Designing a minibinder against a Brevibacillus DUF1934 protein

A surface built from β-strands poses a mixed chemical problem: oily and aromatic side chains lie beside charged and polar ones, and a binder must cover the former without depriving the latter of hydrogen-bond partners. Here that surface belonged to a DUF1934 domain-containing protein from Brevibacillus, and the binder was a helical miniprotein of 77 residues. Nothing below was measured; every structure and every effect on binding was predicted.

Target sequence: MQEVQLSLSIIQKAEGQTDKTDLQMSGKASLRNSSWFLHYKEEIEGAGEVSNIVRINPDSTQLLRQGSLQMKQIFEKGKGTDSLYSSPYGNMQMHTHTRTYKVTYQSEKPIHVFIAYQLWLSGQYVGEFEWDMKIAWD

Starting binder: MRRRSRESEASREEFRRLMRRVLVLFMRLINSGAPIPDEIIALIIFFLSNPEPDEEVIRELRALLEALEEALRRRRR

Predicted structure:
Amino acid sequence: MQEVQLSLSIIQKAEGQTDKTDLQMSGKASLRNSSWFLHYKEEIEGAGEVSNIVRINPDSTQLLRQGSLQMKQIFEKGKGTDSLYSSPYGNMQMHTHTRTYKVTYQSEKPIHVFIAYQLWLSGQYVGEFEWDMKIAWD
Amino acid sequence: MRRRSRESEASREEFRRLMRRVLVLFMRLINSGAPIPDEIIALIIFFLSNPEPDEEVIRELRALLEALEEALRRRRR
Repeated sequence: MQEVQLSLSIIQKAEGQTDKTDLQMSGKASLRNSSWFLHYKEEIEGAGEVSNIVRINPDSTQLLRQGSLQMKQIFEKGKGTDSLYSSPYGNMQMHTHTRTYKVTYQSEKPIHVFIAYQLWLSGQYVGEFEWDMKIAWD
Repeated sequence: MRRRSRESEASREEFRRLMRRVLVLFMRLINSGAPIPDEIIALIIFFLSNPEPDEEVIRELRALLEALEEALRRRRR
């Protein structure tokens, strides 16, 4: 596995409001079966650890986020996808429509993943999102 | 007569507005990486079952919305 520095920006636009979250973390990257996998952990003060696995392909990305809750989200360029948000109290169906998907590579390594998508939770529209990750190698 | 039907329609519309707002704030908490109390998750799952929106259900949904707003305020500190 190779060390990387990650900058993640998440924008949520809903009901005329824009909310932005910026995160910086160290992670590890590996190439397996032509997919880049990023592993990073978020330490939340007083709340514990959230583990993230991101599988990056030219036209799709899968995000698995694991903590007290498990969320899997699938982004396929130009498509709608279904996935699950799991909890001990039940599940929520996630429907994602990916409007924009772009991965920029340098020397066959991803350096920027940009995803713009719409999200429904159990049939309820929750807004538009941007998931913007910049990857600094070494 | 018809007023009961209009009141029921108004309650359903209010439920939809509140539920959408709840889910929007829920995603903000998730994206922030903040821990979400089990109580809040359980309530969201219950309201996603789309219960009949009587006065008690609407009151409880408003209380959930306030709890999410408070959780977001703490996050920003």

At the start, the binder's first helix lay across target residues including Gln12, Leu121 and Val126. The following loop met target Ile44 and Ala47, and the second helix covered target Tyr89 and Met92. Each design was made from, and compared with, the best one so far, called the parent.

1. The predicted effect of G33N on binding was favorable. Gly33, in the binder's loop, had only grazed target Ile44 and Arg65, whereas asparagine rested against Ile44 and hydrogen-bonded to target Glu42 and Arg65. An amide both donates and accepts hydrogen bonds, which probably suited this oppositely charged pair. Binder Ile30 lost its backbone bond to target Arg65, but the design became the parent.

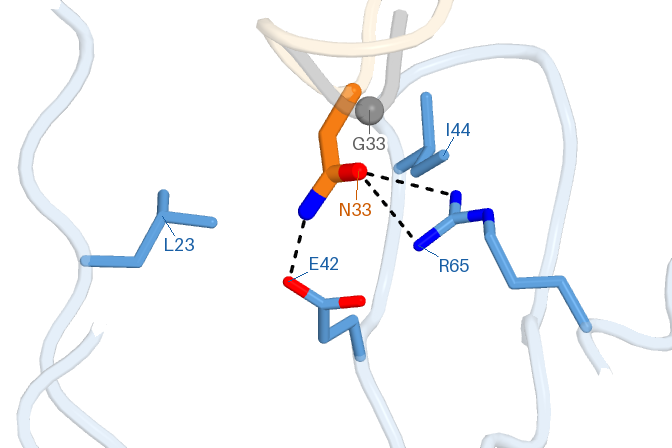
G33N beside target Glu42, Ile44 and Arg65, with the old residue in gray, the new in orange and the target's residues in blue. Dashes in these pictures mark polar contacts in a single prediction; only those that persist from model to model count as bonds in the text.

2. For R20F/R21L/F26Y, all in the first helix, much weaker binding was computed. Binder Phe20 spread over target Ala14, Glu15, Tyr125 and Val126, where arginine had made little contact, while Leu21 stayed peripheral. Binder Tyr26 kept the contacts with target Tyr85 and Met92 and added a hydrogen bond to Tyr85. These apparent gains did not explain the loss.

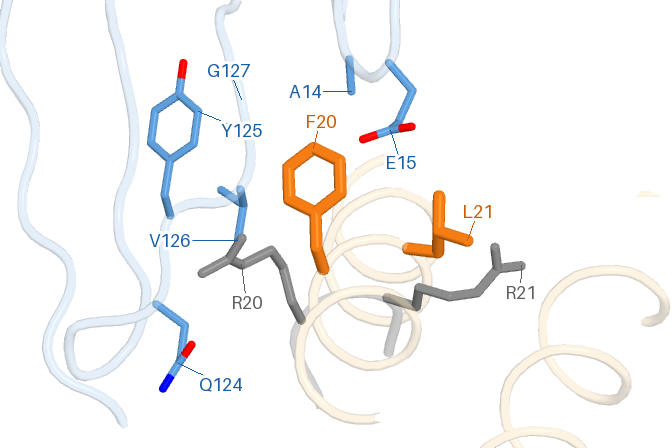
R20F/R21L near target Ala14, Glu15, Tyr125 and Val126.

3. Compared with the parent, the binder carrying M27W/R28N/L48H showed a large loss of predicted affinity. Binder Trp27 kept methionine's neighbors and extended to target Met71, Gln73, Met94 and Tyr117. Shortening binder Arg28 removed a salt bridge to target Asp19, and binder His48 lacked leucine's contact with target Met92. Either those losses or the bulk of the indole could have been responsible.

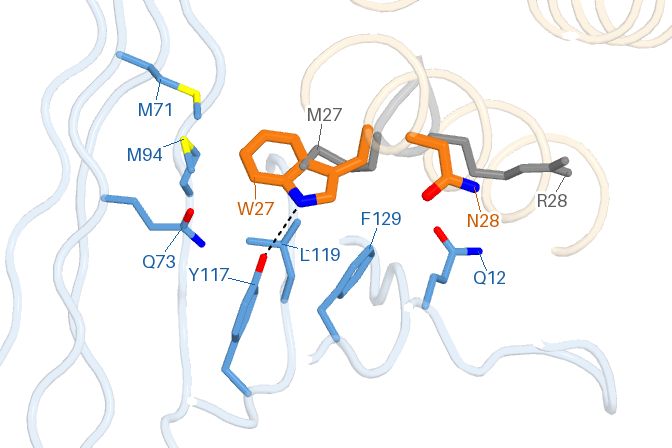
M27W/R28N among target Gln12, Met71, Tyr117, Leu119 and Phe129.

4. The modelled effect of N31L/S32H/I41P/I44M on binding was detrimental. Binder Leu31 reached target Phe129, His32 hydrogen-bonded to target Asp19 and Thr21, and Met44 met target Met92. In the second helix, however, Pro41 gave up isoleucine's close fit against target Leu69 and Tyr89. Proline also lacks the backbone NH that a helix uses, so it may have outweighed the additions.

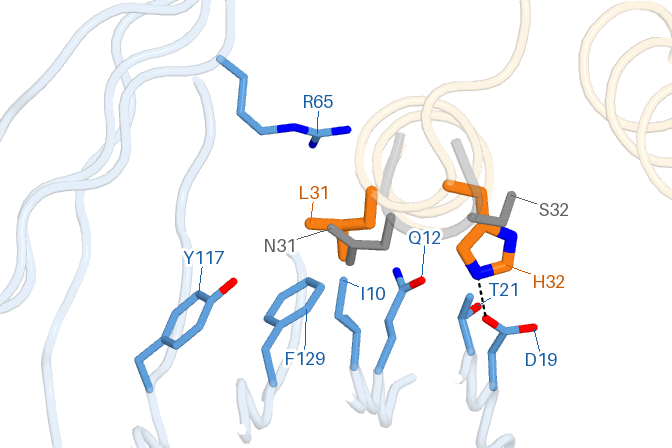
N31L/S32H beside target Ile10, Asp19, Thr21 and Phe129.

5. For R20H/I30R/N33R/L48N, computed binding was essentially unaltered. Binder Arg33 traded asparagine's hydrogen bonds for a salt bridge to target Glu42, but both new arginines lay near the like charge of target Arg65. Binder His20 bonded to the backbone of target Tyr125, and Asn48 to target Ser122. Attraction and repulsion may have cancelled, and the parent was kept.

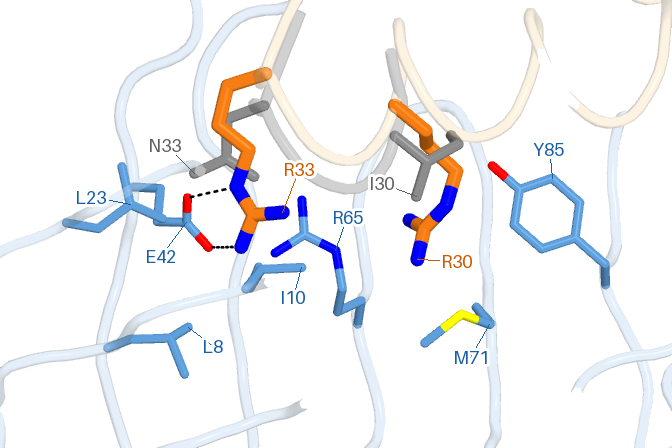
I30R/N33R near target Leu23, Glu42, Arg65 and Tyr85.

6. Against the parent, the binder carrying R20Y/R21L/I30M showed no appreciable change in predicted affinity. Binder Tyr20 engaged target Glu15 and Tyr125, Leu21 leaned on that same glutamate, and Met30 took over isoleucine's contact with target Tyr85. None was carried forward. Since an aromatic ring at position 20 and Leu21 were tolerated here, F26Y became the likelier cause of the loss in design 2.

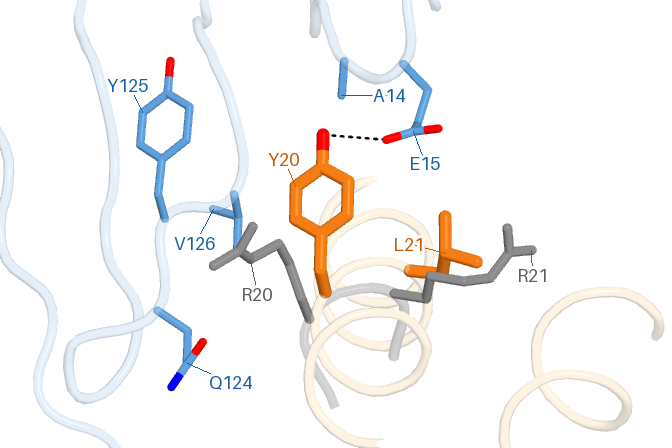
R20Y/R21L beside target Glu15, Gln124 and Tyr125.

7. The predicted effect of N31D on binding was detrimental. Like asparagine, the aspartate in the first helix lay against target Ile10, while binder Arg28 lost its backbone hydrogen bond to target Gln12. A carboxylate is costly to strip of water beside a hydrocarbon, which may have mattered in this parent's surroundings.

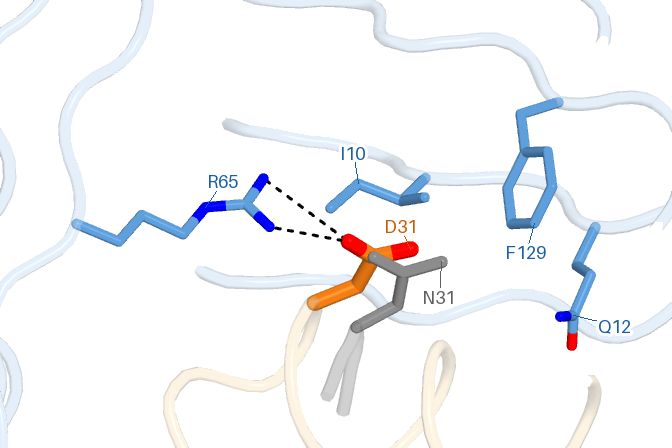
N31D near target Ile10, Gln12, Arg65 and Phe129.

8. For V24I/M27Q/N31D/P35H, tighter binding was computed. Binder Ile24 kept valine's contacts and added target Glu15. Binder Gln27 left target Leu121 but stayed against Leu119 and Phe129 and hydrogen-bonded to Tyr85, serving both the oily and polar parts of that patch. In the binder's loop, His35 bonded to the backbone of target Ala47, as a proline side chain could not.

All four edits passed into the new parent. N31D had been unfavorable alone, so its companions presumably outweighed its cost or changed its environment.

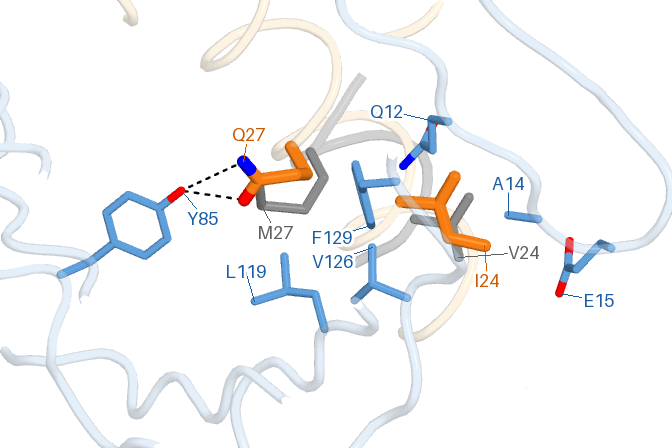
V24I/M27Q among target Ala14, Glu15, Tyr85, Leu119 and Phe129.

9. Relative to this parent, the binder carrying F26Y/N33D/I41H/L48W showed a large loss of predicted affinity. It could not be placed reliably on the target, leaving only the old contacts to interpret. Binder Phe26 had sat among target Leu69, Tyr85, Met92 and Leu121, with binder Ile41 and Leu48 covering adjoining nonpolar surface. The edits may have disrupted this cluster, and binder Asp33 may have repelled target Glu42.

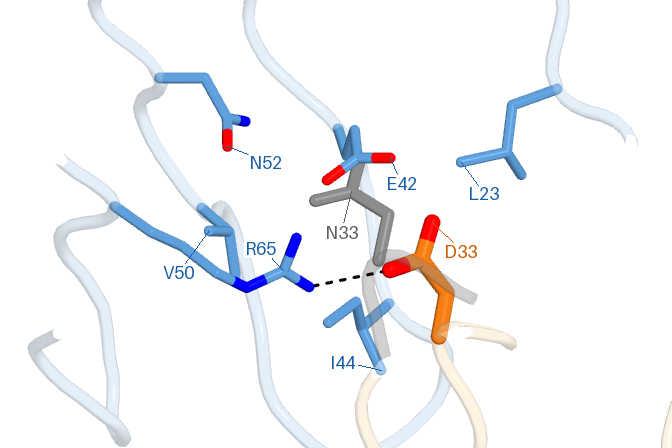
N33D with target Glu42, Ile44, Asn52 and Arg65.

10. The modelled effect of D38P on binding was strongly detrimental. Early in the second helix, proline still touched target Tyr89 but lost aspartate's hydrogen bond to it. Farther away, binder Ile24 lost its backbone bond to target Gln12. The missing polar anchor, a shift imposed by proline's rigid backbone, or both could account for the result.

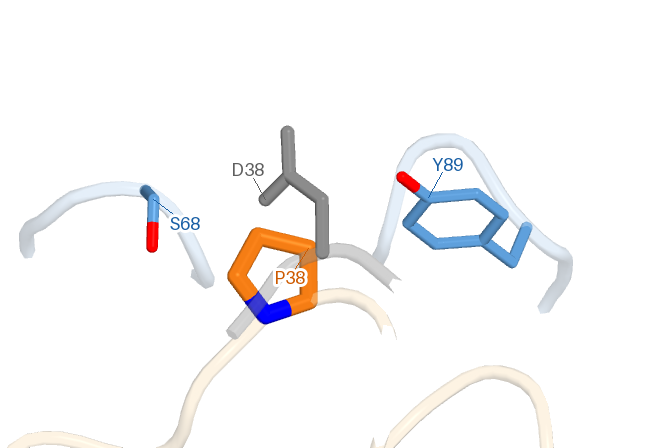
D38P beside target Ser68 and Tyr89.

11. For S32A, much weaker binding was computed. At the end of the first helix, serine had only skirted target Thr21, Leu23 and Glu42, and alanine was similarly detached. Elsewhere, binder Arg28 lost its hydrogen bond to target Gln12, and binder Leu23 left target Met92. The local contacts did not explain why removing a hydroxyl cost so much.

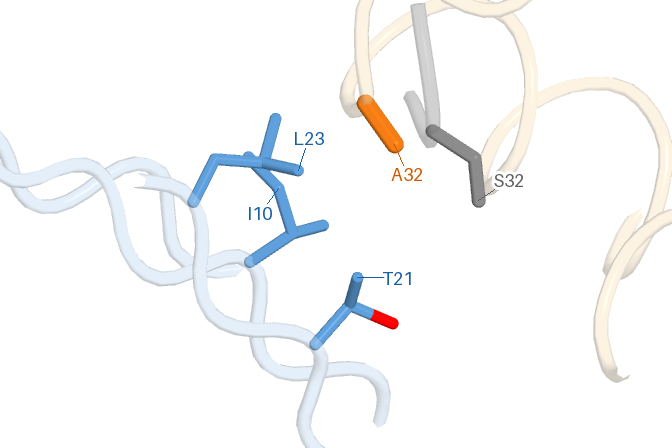
S32A near target Ile10, Thr21 and Leu23.

12. Compared with the parent, the binder carrying R16E/L23K/F26D/Q27L showed a steep fall in predicted affinity. No dependable bound arrangement emerged. Binder Leu23 and Phe26 had both covered target Met92 and Leu121, a greasy surface probably ill suited to lysine and aspartate. Leucine also could not replace the hydrogen bond from binder Gln27 to target Tyr85. Binder Arg16 had scarcely reached the target.

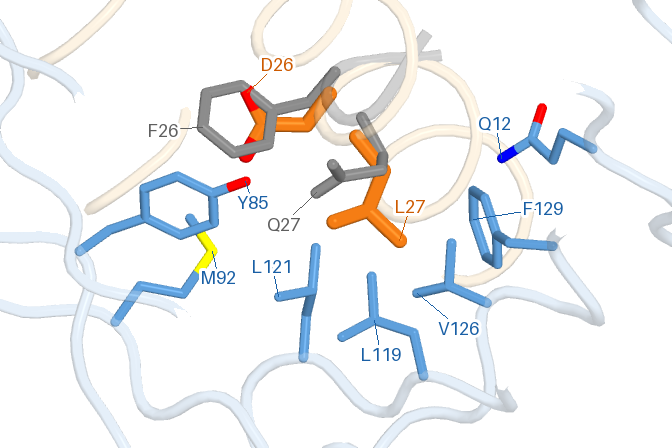
F26D/Q27L, laid onto the parent's pose, with target Tyr85, Met92, Leu119 and Leu121.

13. The predicted effect of R28E/D31P/R75L on binding was strongly detrimental, and the binder's position became uncertain. Binder Arg28 had bonded to target Gln12 beside Asp19, and Arg75, in the third helix, had formed a salt bridge with target Glu42. Removing positive charge near these acids plausibly hurt, as might a proline in the first helix opposite target Ile10.

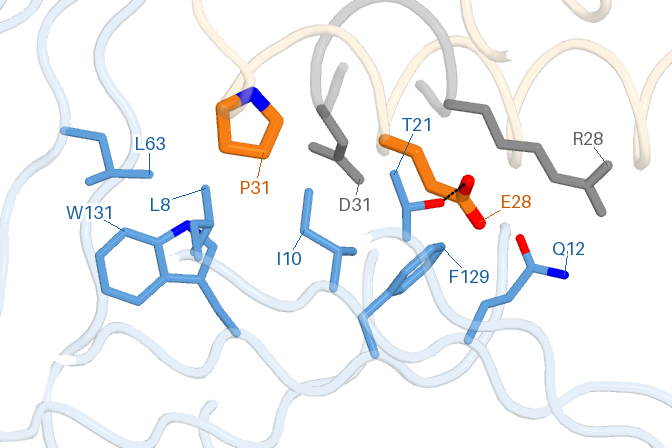
R28E/D31P with target Ile10, Gln12, Thr21 and Phe129.

14. For Q27N/D31N/I45V, computed binding was far weaker. Binder Asn27 still bonded to target Tyr85 but no longer reached Leu119, and binder Val45 lost target Asn91. Binder Asn31 remained against target Ile10, while binder Leu23 and Phe26 shed nonpolar contacts. Trimming a carbon each from positions 27 and 45 may have loosened the wider fit.

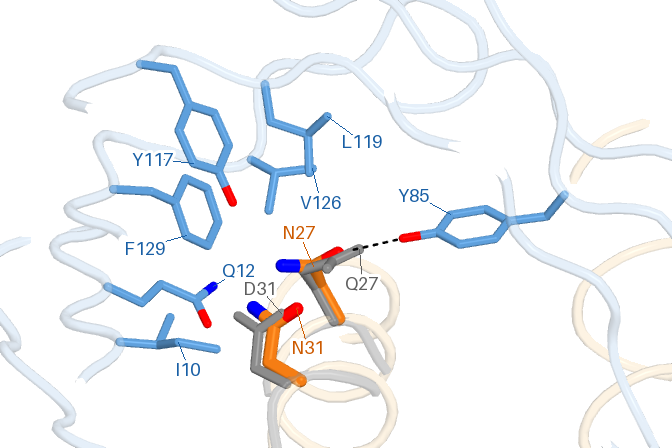
Q27N/D31N among target Ile10, Tyr85, Leu119 and Phe129.

15. Against the parent, the binder carrying F26L/D31F/R75Y showed a large loss of modelled affinity. Of phenylalanine's partners, binder Leu26 retained only target Met92. Binder Phe31 gained target Leu63 and Trp131, but Tyr75 reduced the salt bridge with target Glu42 to a hydrogen bond, and binder Asn33 lost its own bond to that glutamate. The new nonpolar contacts apparently could not compensate.

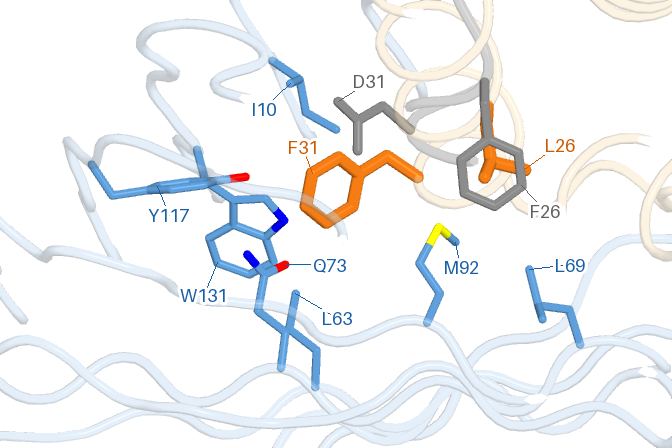
F26L/D31F near target Ile10, Leu63, Leu69, Met92 and Trp131.

16. The predicted effect of R16E/I30V/A34I on binding was favorable. Binder Glu16 made no lasting target contact, Val30 stayed against target Tyr85, and Ile34 merely brushed target Ile44. Positions 30 and 34 both lost backbone bonds to target Arg65. The benefit may have been indirect, since binder Ser32 now hydrogen-bonded to target Thr21 and binder His35 settled against target Gly46. The three edits were carried forward together.

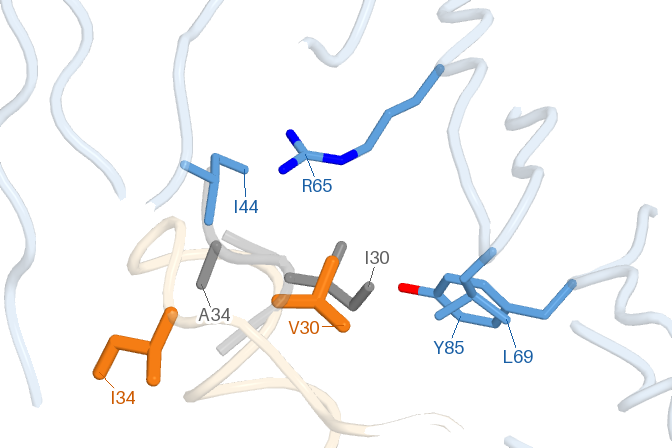
I30V/A34I beside target Ile44, Arg65, Leu69 and Tyr85.

17. For I24W/F26V/N33E/L48V, much weaker binding was computed, with no trustworthy model of the complex. Tryptophan may have been too large for the place binder Ile24 held by target Ala14 and Val126. The valines offered less surface to target Met92, and binder Glu33 risked repulsion from target Glu42. These possible causes could not be separated.

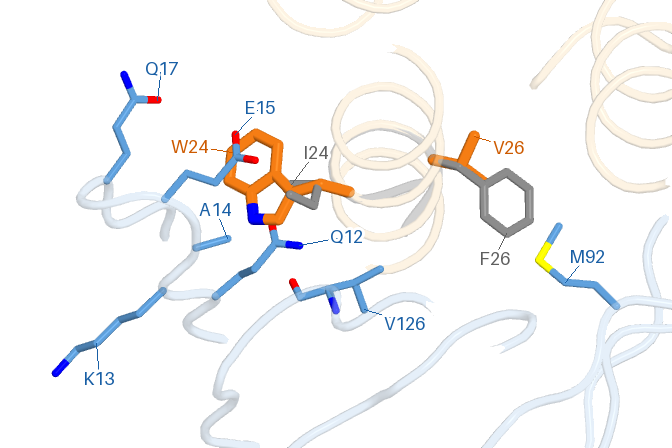
I24W/F26V, laid onto the parent's pose, with target Gln12, Ala14, Met92 and Val126.

The best binder overall was design 16, which carried R16E/V24I/M27Q/I30V/N31D/G33N/A34I/P35H. It was predicted to bind far better than the starting design, and its interface was modelled with confidence.

Final binder: MRRRSRESEASREEFERLMRRVLILFQRLVDSNIHIPDEIIALIIFFLSNPEPDEEVIRELRALLEALEEALRRRRR

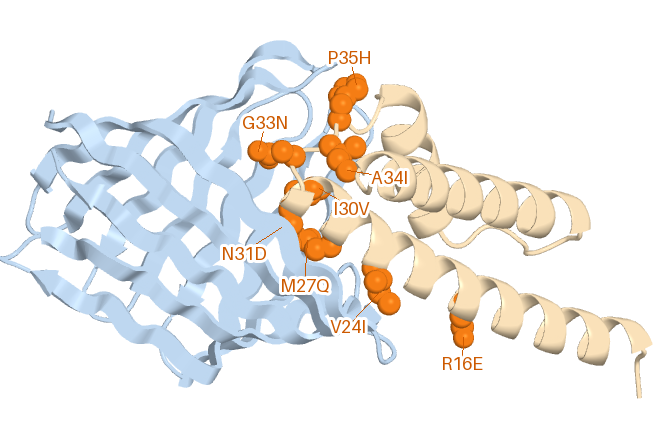
The final complex, with the target in pale blue, the binder in pale orange and side chains that differ from the start as orange spheres.

Taken together, the predictions favored a nonpolar center with well-matched polar groups around it. In the binder's first helix, this meant Leu23 and Phe26 over target Met92 and Leu121, a branched aliphatic residue at 24, and a side chain at 27, such as glutamine, long enough to reach target Leu119. In the second helix, binder Ile41, Ile45 and Leu48 covered the region around target Tyr89 and Met92.

Single edits gave the clearest support to three polar binder residues: Asn33 between target Glu42 and Arg65, Ser32 near target Thr21, and Asp38 at target Tyr89. The best design also placed Arg28 by target Gln12 and Asp19, and His35 against the target's backbone. Binder positions 20, 21 and 30 appeared more permissive.

The predictions disfavored designs that replaced binder Phe26, put proline into the interface helices, brought charge onto the target's Met92 and Leu121 patch, or placed an acid at binder position 33, although most of that evidence came from combined edits. Bulky additions that gained new contacts while established ones were lost did not improve predicted binding.